The target is an ABM domain-containing protein from Bacteroidota.

Target sequence: MSFLSTIRLHASVSIKPENWDKFQQMVSKVKNIVASEEPGNVLTHETYYHENSFDCLIVEAYANENAFLEHLKKIQPLMNQYTINWNVNRMELCGLLSAETVSILKESVKEGEFIFYDKIF

Starting nanobody (numbered sequentially, without an antibody scheme): QVQLQESGGGLVQPGGSLRLSCAASGRISRAYEMSWFRQAPGKEREFVAVAVRFLGASFYADSVQGRFTVSRDDAKNTVYLQMNSLKPEDTAVYYCAIGPFGATIDQVRYWGQGTQVTVSS

Predicted complex (target, then binder):
């Protein structure tokens, strides 16, 4: 495993109050999916909640691009099941990623900010 | 501007099969996915299936898993839905949709006009 391949994603999202319970259920199910993934693929996957609000910070890290794409495959059925209408305010994507992956994620954030950071070294 | 044209709907007995097609006119960004939704009378439009090109995988609602198969022909800008073992609860208007990866129903960019599927004895 090369530390130079690590992929990081930070997303700040706002959850509509009527979707809060569904969102919490989804977060719980995501933890179960992450536990089933290939050991070492998902380095970090955590969801943080701002006190007395419906604003969340999702923090993710993956061993490499393939680990990230495999995670997307595993999570997709859950995302399709939970039609949660949320606002992605900002998404930061970091690391060595193909232009196609960056473009696809950029298009998924229509109203919020999307920033891709290449690794300096 | 993209226009979507569904075809292949109709009346079928329980246990029967239908194949839906949706052809898109115009250019479709490689960052967009083509998917199927359906809406039964008096119900909300719901996700059915999607073929996600950059992941090399297809995903299904639980209610149709194992009975429906989605596929796409990128050269023809066409998505297909093979529906087998049809049940009365599959009765709905089926819609083709185009939108960015991970789009919720509100984020779908282009909708087809829909094609009616009726499953009754």
């Amino acid at each position: 495993m090369s530390f130079l391949s690590t992929i990081r994603l930070h997303a700040s999202v706002s959850i509509k109050p009527e979707n809060w319970d569904k969102f919490q259920q989804m977060v719980s199910k995501v933890k179960n999916i992450v536990a089933s993934e290939e050991p070492g693929n998902v380095l970090t996957h955590e969801t943080y909640y701002h006190e007395n609000s419906f604003d969340c910070l999702i923090v993710e890290a993956y061993a490499n691009e393939n680990a990230f794409l495999e995670h997307l495959k595993k999570i997709q059925p859950l995302m399709n099941q939970y039609t949660i209408n949320w606002n992605v305010n900002r998404m930061e994507l970091c690391g060595l990623l193909s232009a196609e992956t960056v473009s696809i994620l950029k298009e998924s954030v229509k109203e919020g900010e999307f920033i891709f950071y290449d690794k300096i070294f | 501007q993209v226009q979507l044209q569904e075809s292949g709907g109709g009346l079928v007995q329980p246990g029967g099969s239908l194949r839906l097609s949706c052809a898109a006119s115009g250019r479709i960004s490689r960052a967009y996915e083509m998917s199927w939704f359906r809406q039964a009378p008096g119900k909300e439009r719901e996700f059915v299936a999607v073929a996600v090109r950059f992941l090399g995988a297809s995903f299904y609602a639980d209610s149709v898993q194992g009975r429906f198969t989605v596929s796409r022909d990128d050269a023809k800008n066409t998505v297909y839905l093979q529906m087998n073992s049809l049940k009365p609860e599959d009765t709905a208007v089926y819609y083709c949709a185009i939108g960015p990866f991970g789009a919720t129903i509100d984020q779908v960019r282009y909708w087809g006009q829909g094609t009616q599927v009726t499953v009754s004895s």

All structures and binding effects here are computed, and none has been measured.

## Trial 1: G99L + G102L

Both glycines sit in the binder's CDR3, and neither holds a steady target contact. In the presence of G99L + G102L, predicted binding appears greatly enhanced, and this design becomes the template.

L102 lies against the target's helical L72, I75 and Q76, while L99 only grazes N80. The pose shifts, and binder S29 gains a hydrogen bond to target E107. Added nonpolar burial at 102 is a plausible reason, though neither leucine is tested alone.

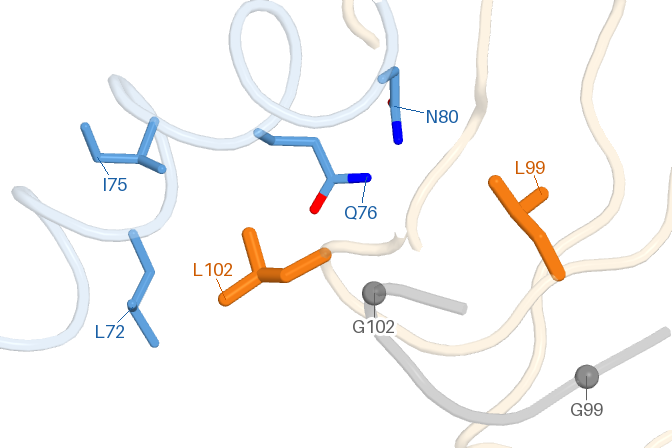
G99L + G102L near target L72, I75, Q76 and N80, with old side chains gray, new ones orange and target residues blue. Only one of the repeated predictions is pictured each time, with dashes for its possible hydrogen bonds; the text counts only contacts that most of the models share.

## Trial 2: F54V + L55I

In CDR2, F54 spans target L69, E100, T101 and I104, and L55 rests against target K73. Incorporating F54V + L55I is predicted to reduce affinity sharply.

The complex has no reliable pose, so new contacts cannot be assigned. Valine may be too short to replace the ring, but either substitution could be responsible.

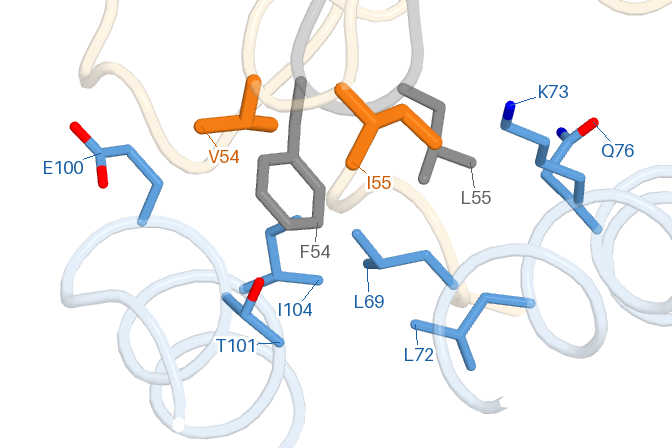
F54V + L55I with target L69, L72, K73, Q76, E100, T101 and I104.

## Trial 3: F101R

F101 in CDR3 contacts a hydrophobic cluster of target L72, I104 and L105. Carrying F101R, the binder is predicted to be severely impaired in binding relative to the template.

R101 keeps L72 and hydrogen-bonds to target Q76, but leaves the other two. The pose moves, and binder L102 loses target I75 and Q76. One hydrogen bond probably cannot repay the lost nonpolar packing.

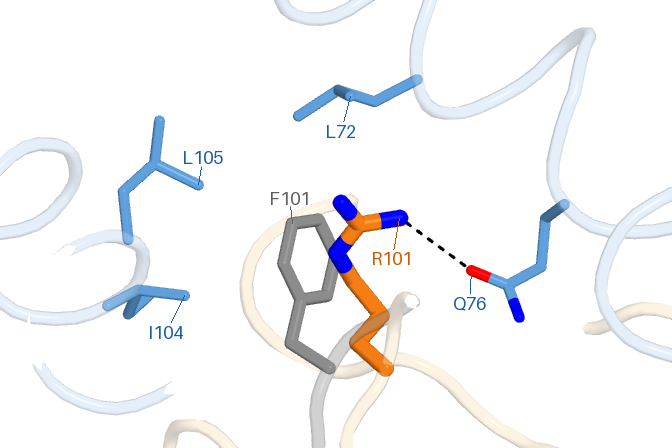
F101R with target L72, Q76, I104 and L105.

## Trial 4: L55I + F101S

Binder L55 touches target K73, and binder F101 covers L72, I104 and L105. In the presence of L55I + F101S, modelled binding appears greatly diminished.

I55 still reaches K73, whereas S101 only brushes target Q76 and I104. An uncovered hydrophobic cluster is the likelier cause, although L55I, present in two poor designs, cannot be cleared.

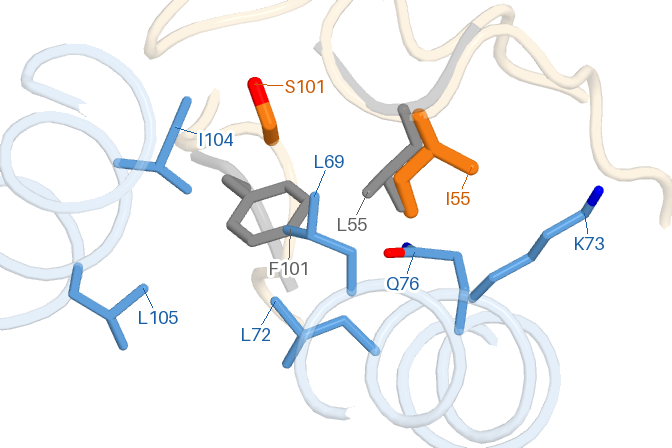
L55I + F101S with target L69, L72, K73, Q76, I104 and L105.

## Trial 5: E33D

E33 in CDR1 has no lasting contact with the target. Incorporating E33D is expected to boost affinity, and the template now includes it.

D33 makes no steady contact either. Elsewhere, the binder's L102 backbone gains a hydrogen bond to target Q76, while contacts with target I75 and Q81 lapse. The effect may be indirect, as the contacts do not clearly explain it.

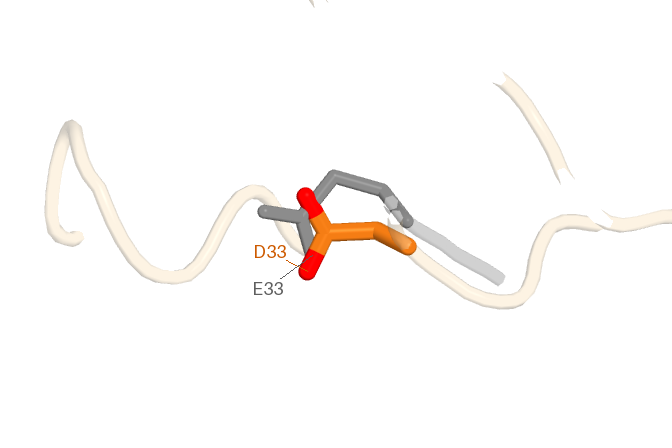
E33D, with no target residue close enough to be drawn.

## Trial 6: Y32L + F101W

Y32 in CDR1 skims target E107 and K110, while binder F101 sits on L72, I104 and L105. Carrying Y32L + F101W, the binder is computed to bind far more weakly than the template.

L32 meets E107, and W101 keeps all three hydrophobic partners while adding a hydrogen bond to target Q76. However, binder S29 loses its bond to E107. The larger ring may fit awkwardly, but the contacts hardly account for such a drop, and Y32L may contribute.

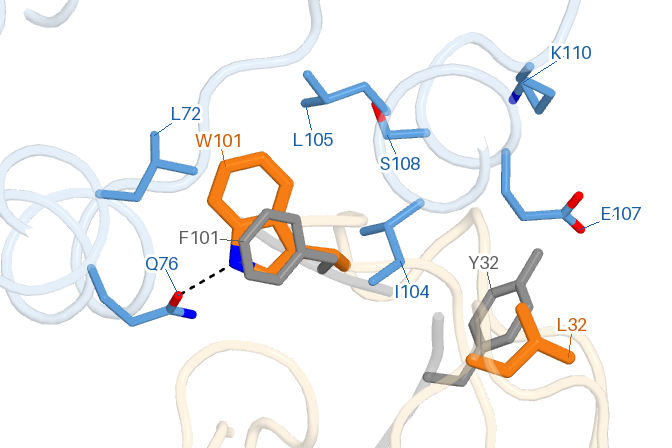
Y32L + F101W with target L72, Q76, I104, L105, E107, S108 and K110.

## Trial 7: T104S + D106G

In CDR3, T104 touches target M79 and Y82. D106 lies along target T83 and N85, hydrogen-bonding to the backbone of I84 and N85. In the presence of T104S + D106G, predicted binding appears essentially unaffected, so the template stays.

Binder S104 sits against target N80, and G106 has no steady partner. Either the aspartate's bonds are worth little, or the two substitutions offset each other.

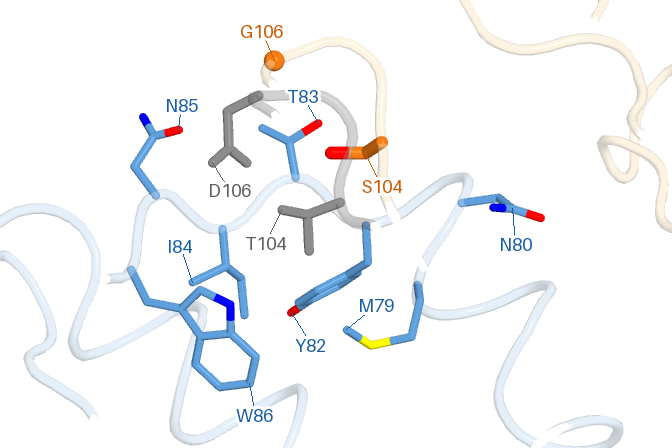
T104S + D106G with target M79, N80 and Y82 through W86.

## Trial 8: F59V

F59 in CDR2 lies across target K73, Q76 and P77. Incorporating F59V is predicted to reduce affinity.

V59 retains Q76 and P77 but no longer reaches K73, which binder A57 now touches. The broad ring probably covers the proline and the nonpolar stem of the lysine better than valine can.

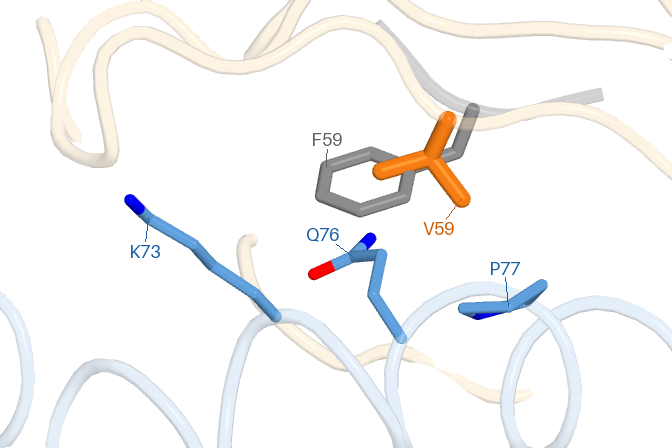
F59V with target K73, Q76 and P77.

## Trial 9: I105Q

I105 in CDR3 leans on target Q81 and Y82 and shares a backbone-to-backbone hydrogen bond with Y82. Carrying I105Q, the binder is about unchanged from the template in predicted binding, and the substitution is not kept.

Q105 gives up the packing but preserves the hydrogen bond. This suggests that the main chain matters more here than the side chain.

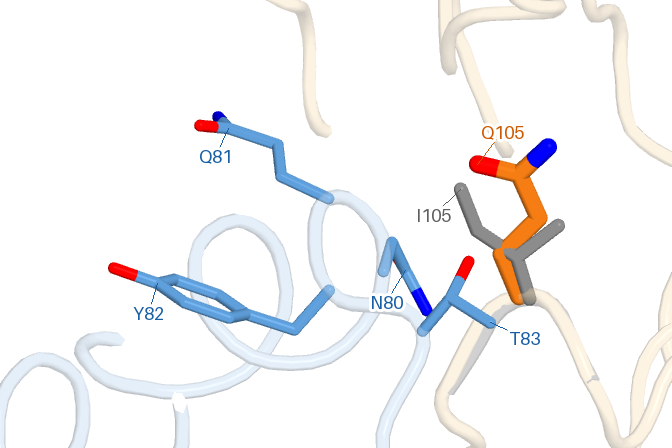
I105Q with target N80, Q81, Y82 and T83.

## Trial 10: Y32E + D106G

Binder Y32 lightly touches target E107 and K110, and binder D106 engages the loop from T83 to N85. In the presence of Y32E + D106G, computed binding appears largely unaffected, leaving the template as it is.

E32 forms a salt bridge with K110, and G106 makes a backbone hydrogen bond with T83. These may merely replace what the aspartate provides, and surface salt bridges often add little because water competes for both charges.

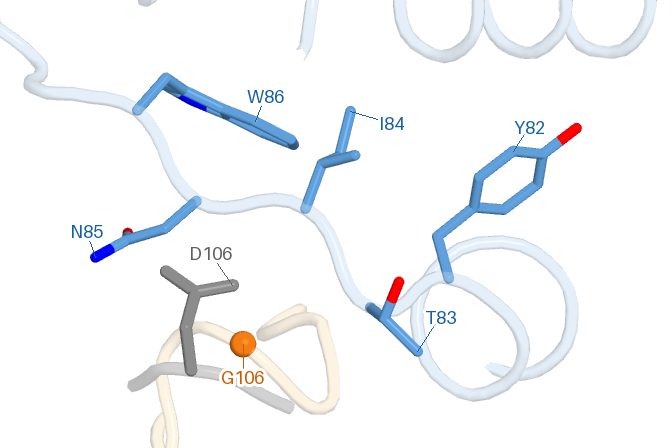
D106G with target Y82, T83, I84, N85 and W86.

## Trial 11: L102Y

Binder L102 contacts target L72 and Q76, and its backbone hydrogen-bonds to Q76. Incorporating L102Y is expected to reduce affinity.

Y102 reaches target L72, I75 and M79 but loses both interactions with Q76. A rigid ring with a polar tip may sit less comfortably against this helix than leucine, despite touching more of its hydrophobic residues.

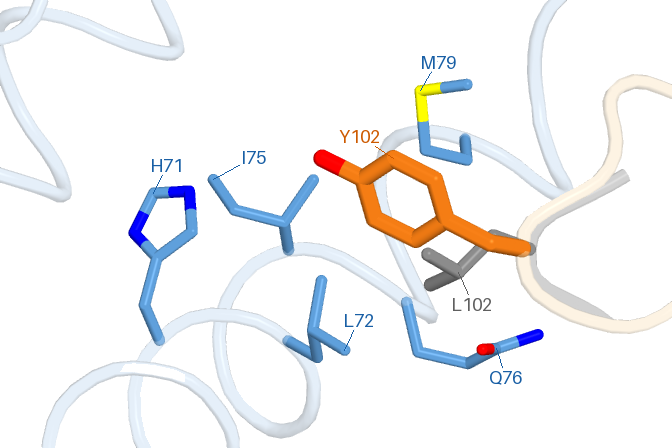
L102Y with target H71, L72, I75, Q76 and M79.

## Trial 12: Y32E + T104S

Binder Y32 has only a glancing contact with target E107 and K110, while binder T104 rests on M79 and Y82. Carrying Y32E + T104S, the binder is improved over the template in predicted binding, and both substitutions carry forward.

E32 has no steady contact this time, so the earlier salt bridge is not the explanation. S104 touches target N80 and hydrogen-bonds to T83, while binder L102 trades target L72 for M79. The smaller serine may let CDR3 settle better, but neither substitution is isolated. Each is neutral alongside D106G, which could be masking a benefit.

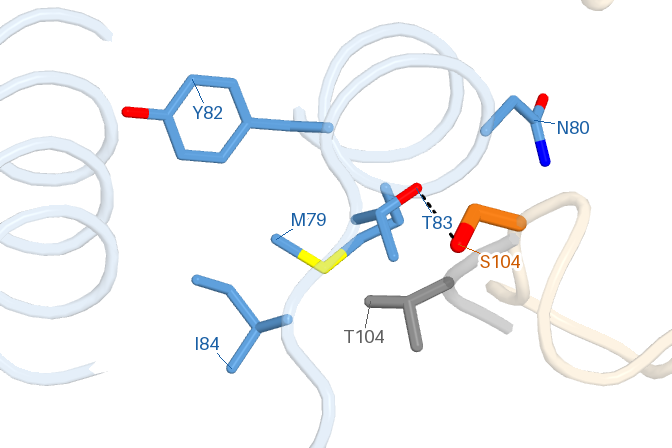
T104S with target M79, N80, Y82, T83 and I84.

## Trial 13: F54Q

Binder F54 bridges target L69 and the helix bearing E100, T101 and I104. In the presence of F54Q, predicted binding appears strongly diminished.

Q54 keeps only I104, and binder S104 loses target N80 and T83. This single substitution shows that position 54 matters in itself, probably because a flexible amide cannot replace a wide nonpolar face.

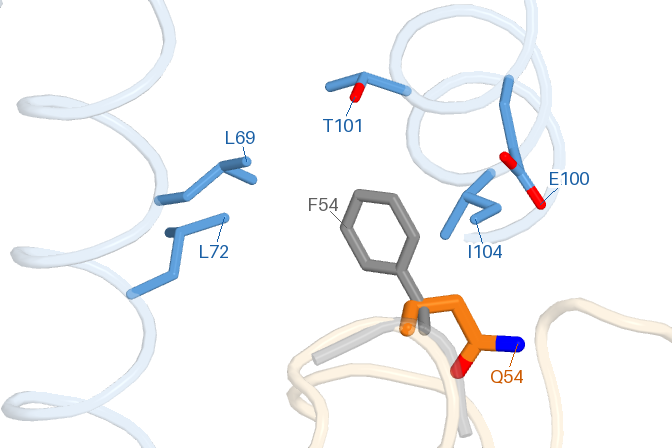
F54Q with target L69, L72, E100, T101 and I104.

## Trial 14: R30G

R30 in CDR1 hydrogen-bonds to target S103 and lies against target I104. Incorporating R30G is predicted to leave affinity about the same, and the template keeps its arginine.

G30 makes only faint contact with I104. The arginine's interactions may be worth no more than the cost of immobilizing a long side chain.

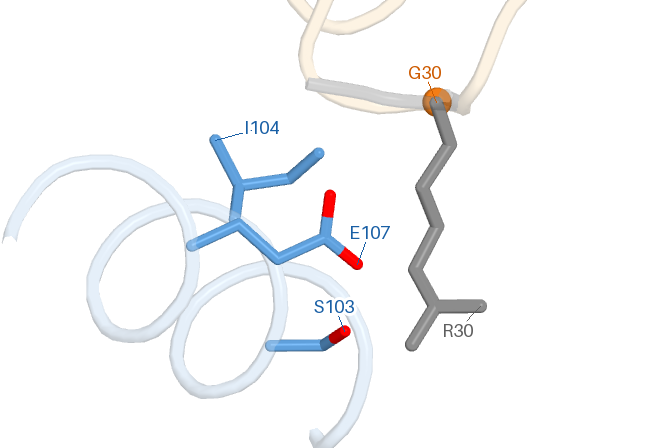
R30G with target S103, I104 and E107.

## Trial 15: S29W + F54I

S29 in CDR1 hydrogen-bonds to target E107, and binder F54 covers L69, E100, T101 and I104. Carrying S29W + F54I, the binder is heavily impaired in modelled binding compared with the template.

W29 scarcely reaches E107, and I54 holds only I104, just as glutamine does. Hydrophobicity without the ring's reach seems insufficient at 54, though losing the serine may add to the damage.

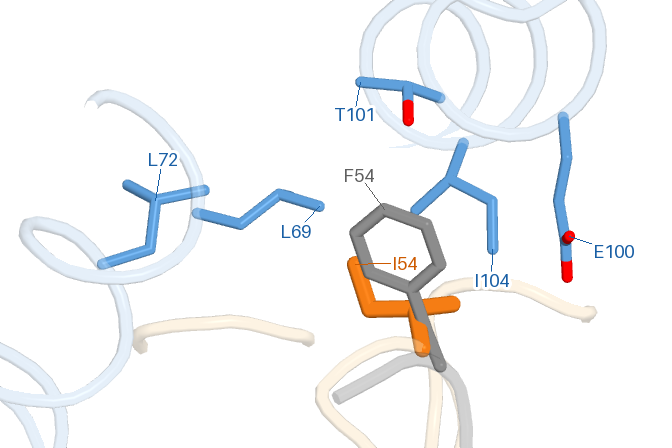
F54I with target L69, L72, E100, T101 and I104.

## Trial 16: A31V + A103R

A31 in CDR1 touches target E107, and the backbone of A103 in CDR3 hydrogen-bonds to target N80. In the presence of A31V + A103R, computed binding appears diminished.

V31 adds target I104 and R103 keeps the backbone bond, but binder S104 swaps its bond to target T83 for one to the Y82 backbone. Extra bulk may nudge the loops, though the contacts single out neither substitution.

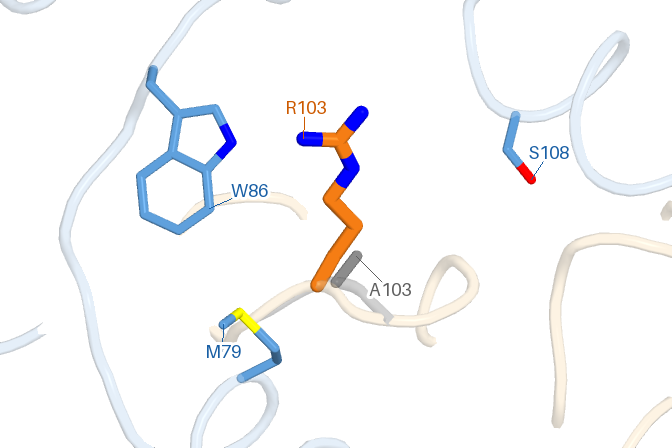
A103R with target M79, W86 and S108.

## Trial 17: F54R + F101L

Binder F54 contacts target L69, E100, T101 and I104, and binder F101 contacts L72 and I104. Incorporating F54R + F101L is predicted to reduce affinity.

The pose shifts. R54 touches target E100, hydrogen-bonds to S103 and forms a salt bridge with E107. L101 meets target L72 and Q76, with a backbone bond to N80. Neither covers I104 now, and the new polar bonds seem to compensate only partly.

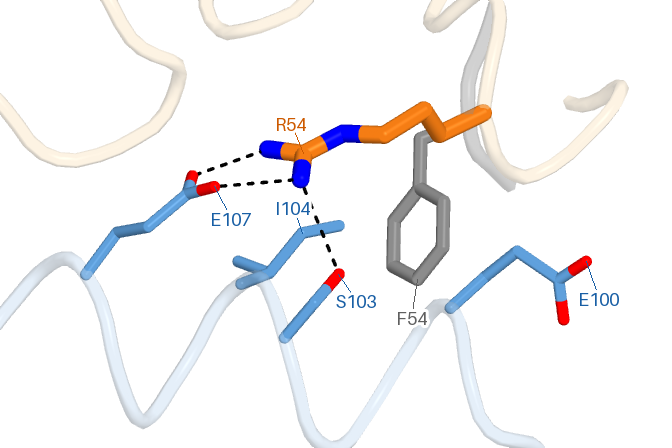
F54R, with the old binder laid onto the new pose, near target E100, S103, I104 and E107.

## Trial 18: R30K + L55P

Binder R30 engages target S103 and I104, while binder L55 touches L72 and K73. Carrying R30K + L55P, the binder is expected to bind much more weakly than the template.

K30 preserves the arginine's contacts and adds target E107, whereas P55 loses L72. Since position 30 tolerates even glycine, proline is the likelier cause, perhaps by constraining the backbone beside binder F54.

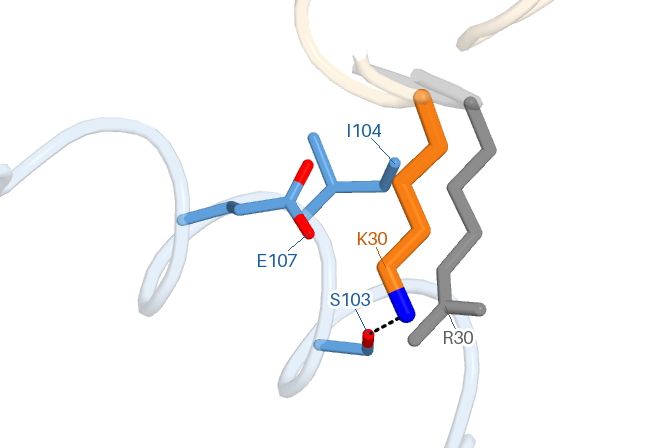
R30K with target S103, I104 and E107.

## The best design and what the target wants

The best design comes from trial 12 and carries Y32E + E33D + G99L + G102L + T104S. It is predicted to bind far better than the starting nanobody, with a confidently modelled interface.

Final sequence: QVQLQESGGGLVQPGGSLRLSCAASGRISRAEDMSWFRQAPGKEREFVAVAVRFLGASFYADSVQGRFTVSRDDAKNTVYLQMNSLKPEDTAVYYCAILPFLASIDQVRYWGQGTQVTVSS

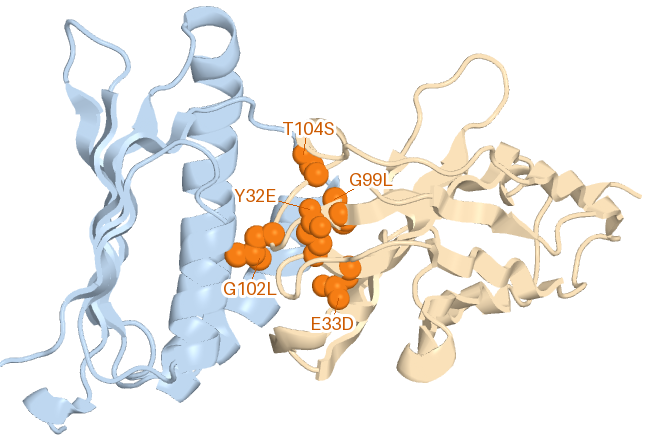
The final complex, with the target pale blue, the binder pale orange and side chains that differ from the start as orange spheres.

The predictions favor nonpolar coverage of the target's helices. Phenylalanine is preferred at binder 54, over target L69, E100, T101 and I104, and at binder 101, over L72 and I104. Every design replacing either fares worse. Binder F59 suits target K73, Q76 and P77. Leucine is favored over tyrosine at binder 102, beside target I75, Q76 and M79, and remains the safest choice at 55, although that position is never changed alone.

Around this core, the favored design has small binder residues, with S29 bonding to target E107, the A103 backbone to N80 and S104 to T83. It also has acidic residues at 32 and 33, whose role the contacts leave unexplained. Binder positions 30 and 105 look tolerant.

The predictions argue against trading hydrophobic packing for extra hydrogen bonds or salt bridges, against shrinking the three phenylalanines and, less certainly, against tryptophan at binder 101 or proline at 55.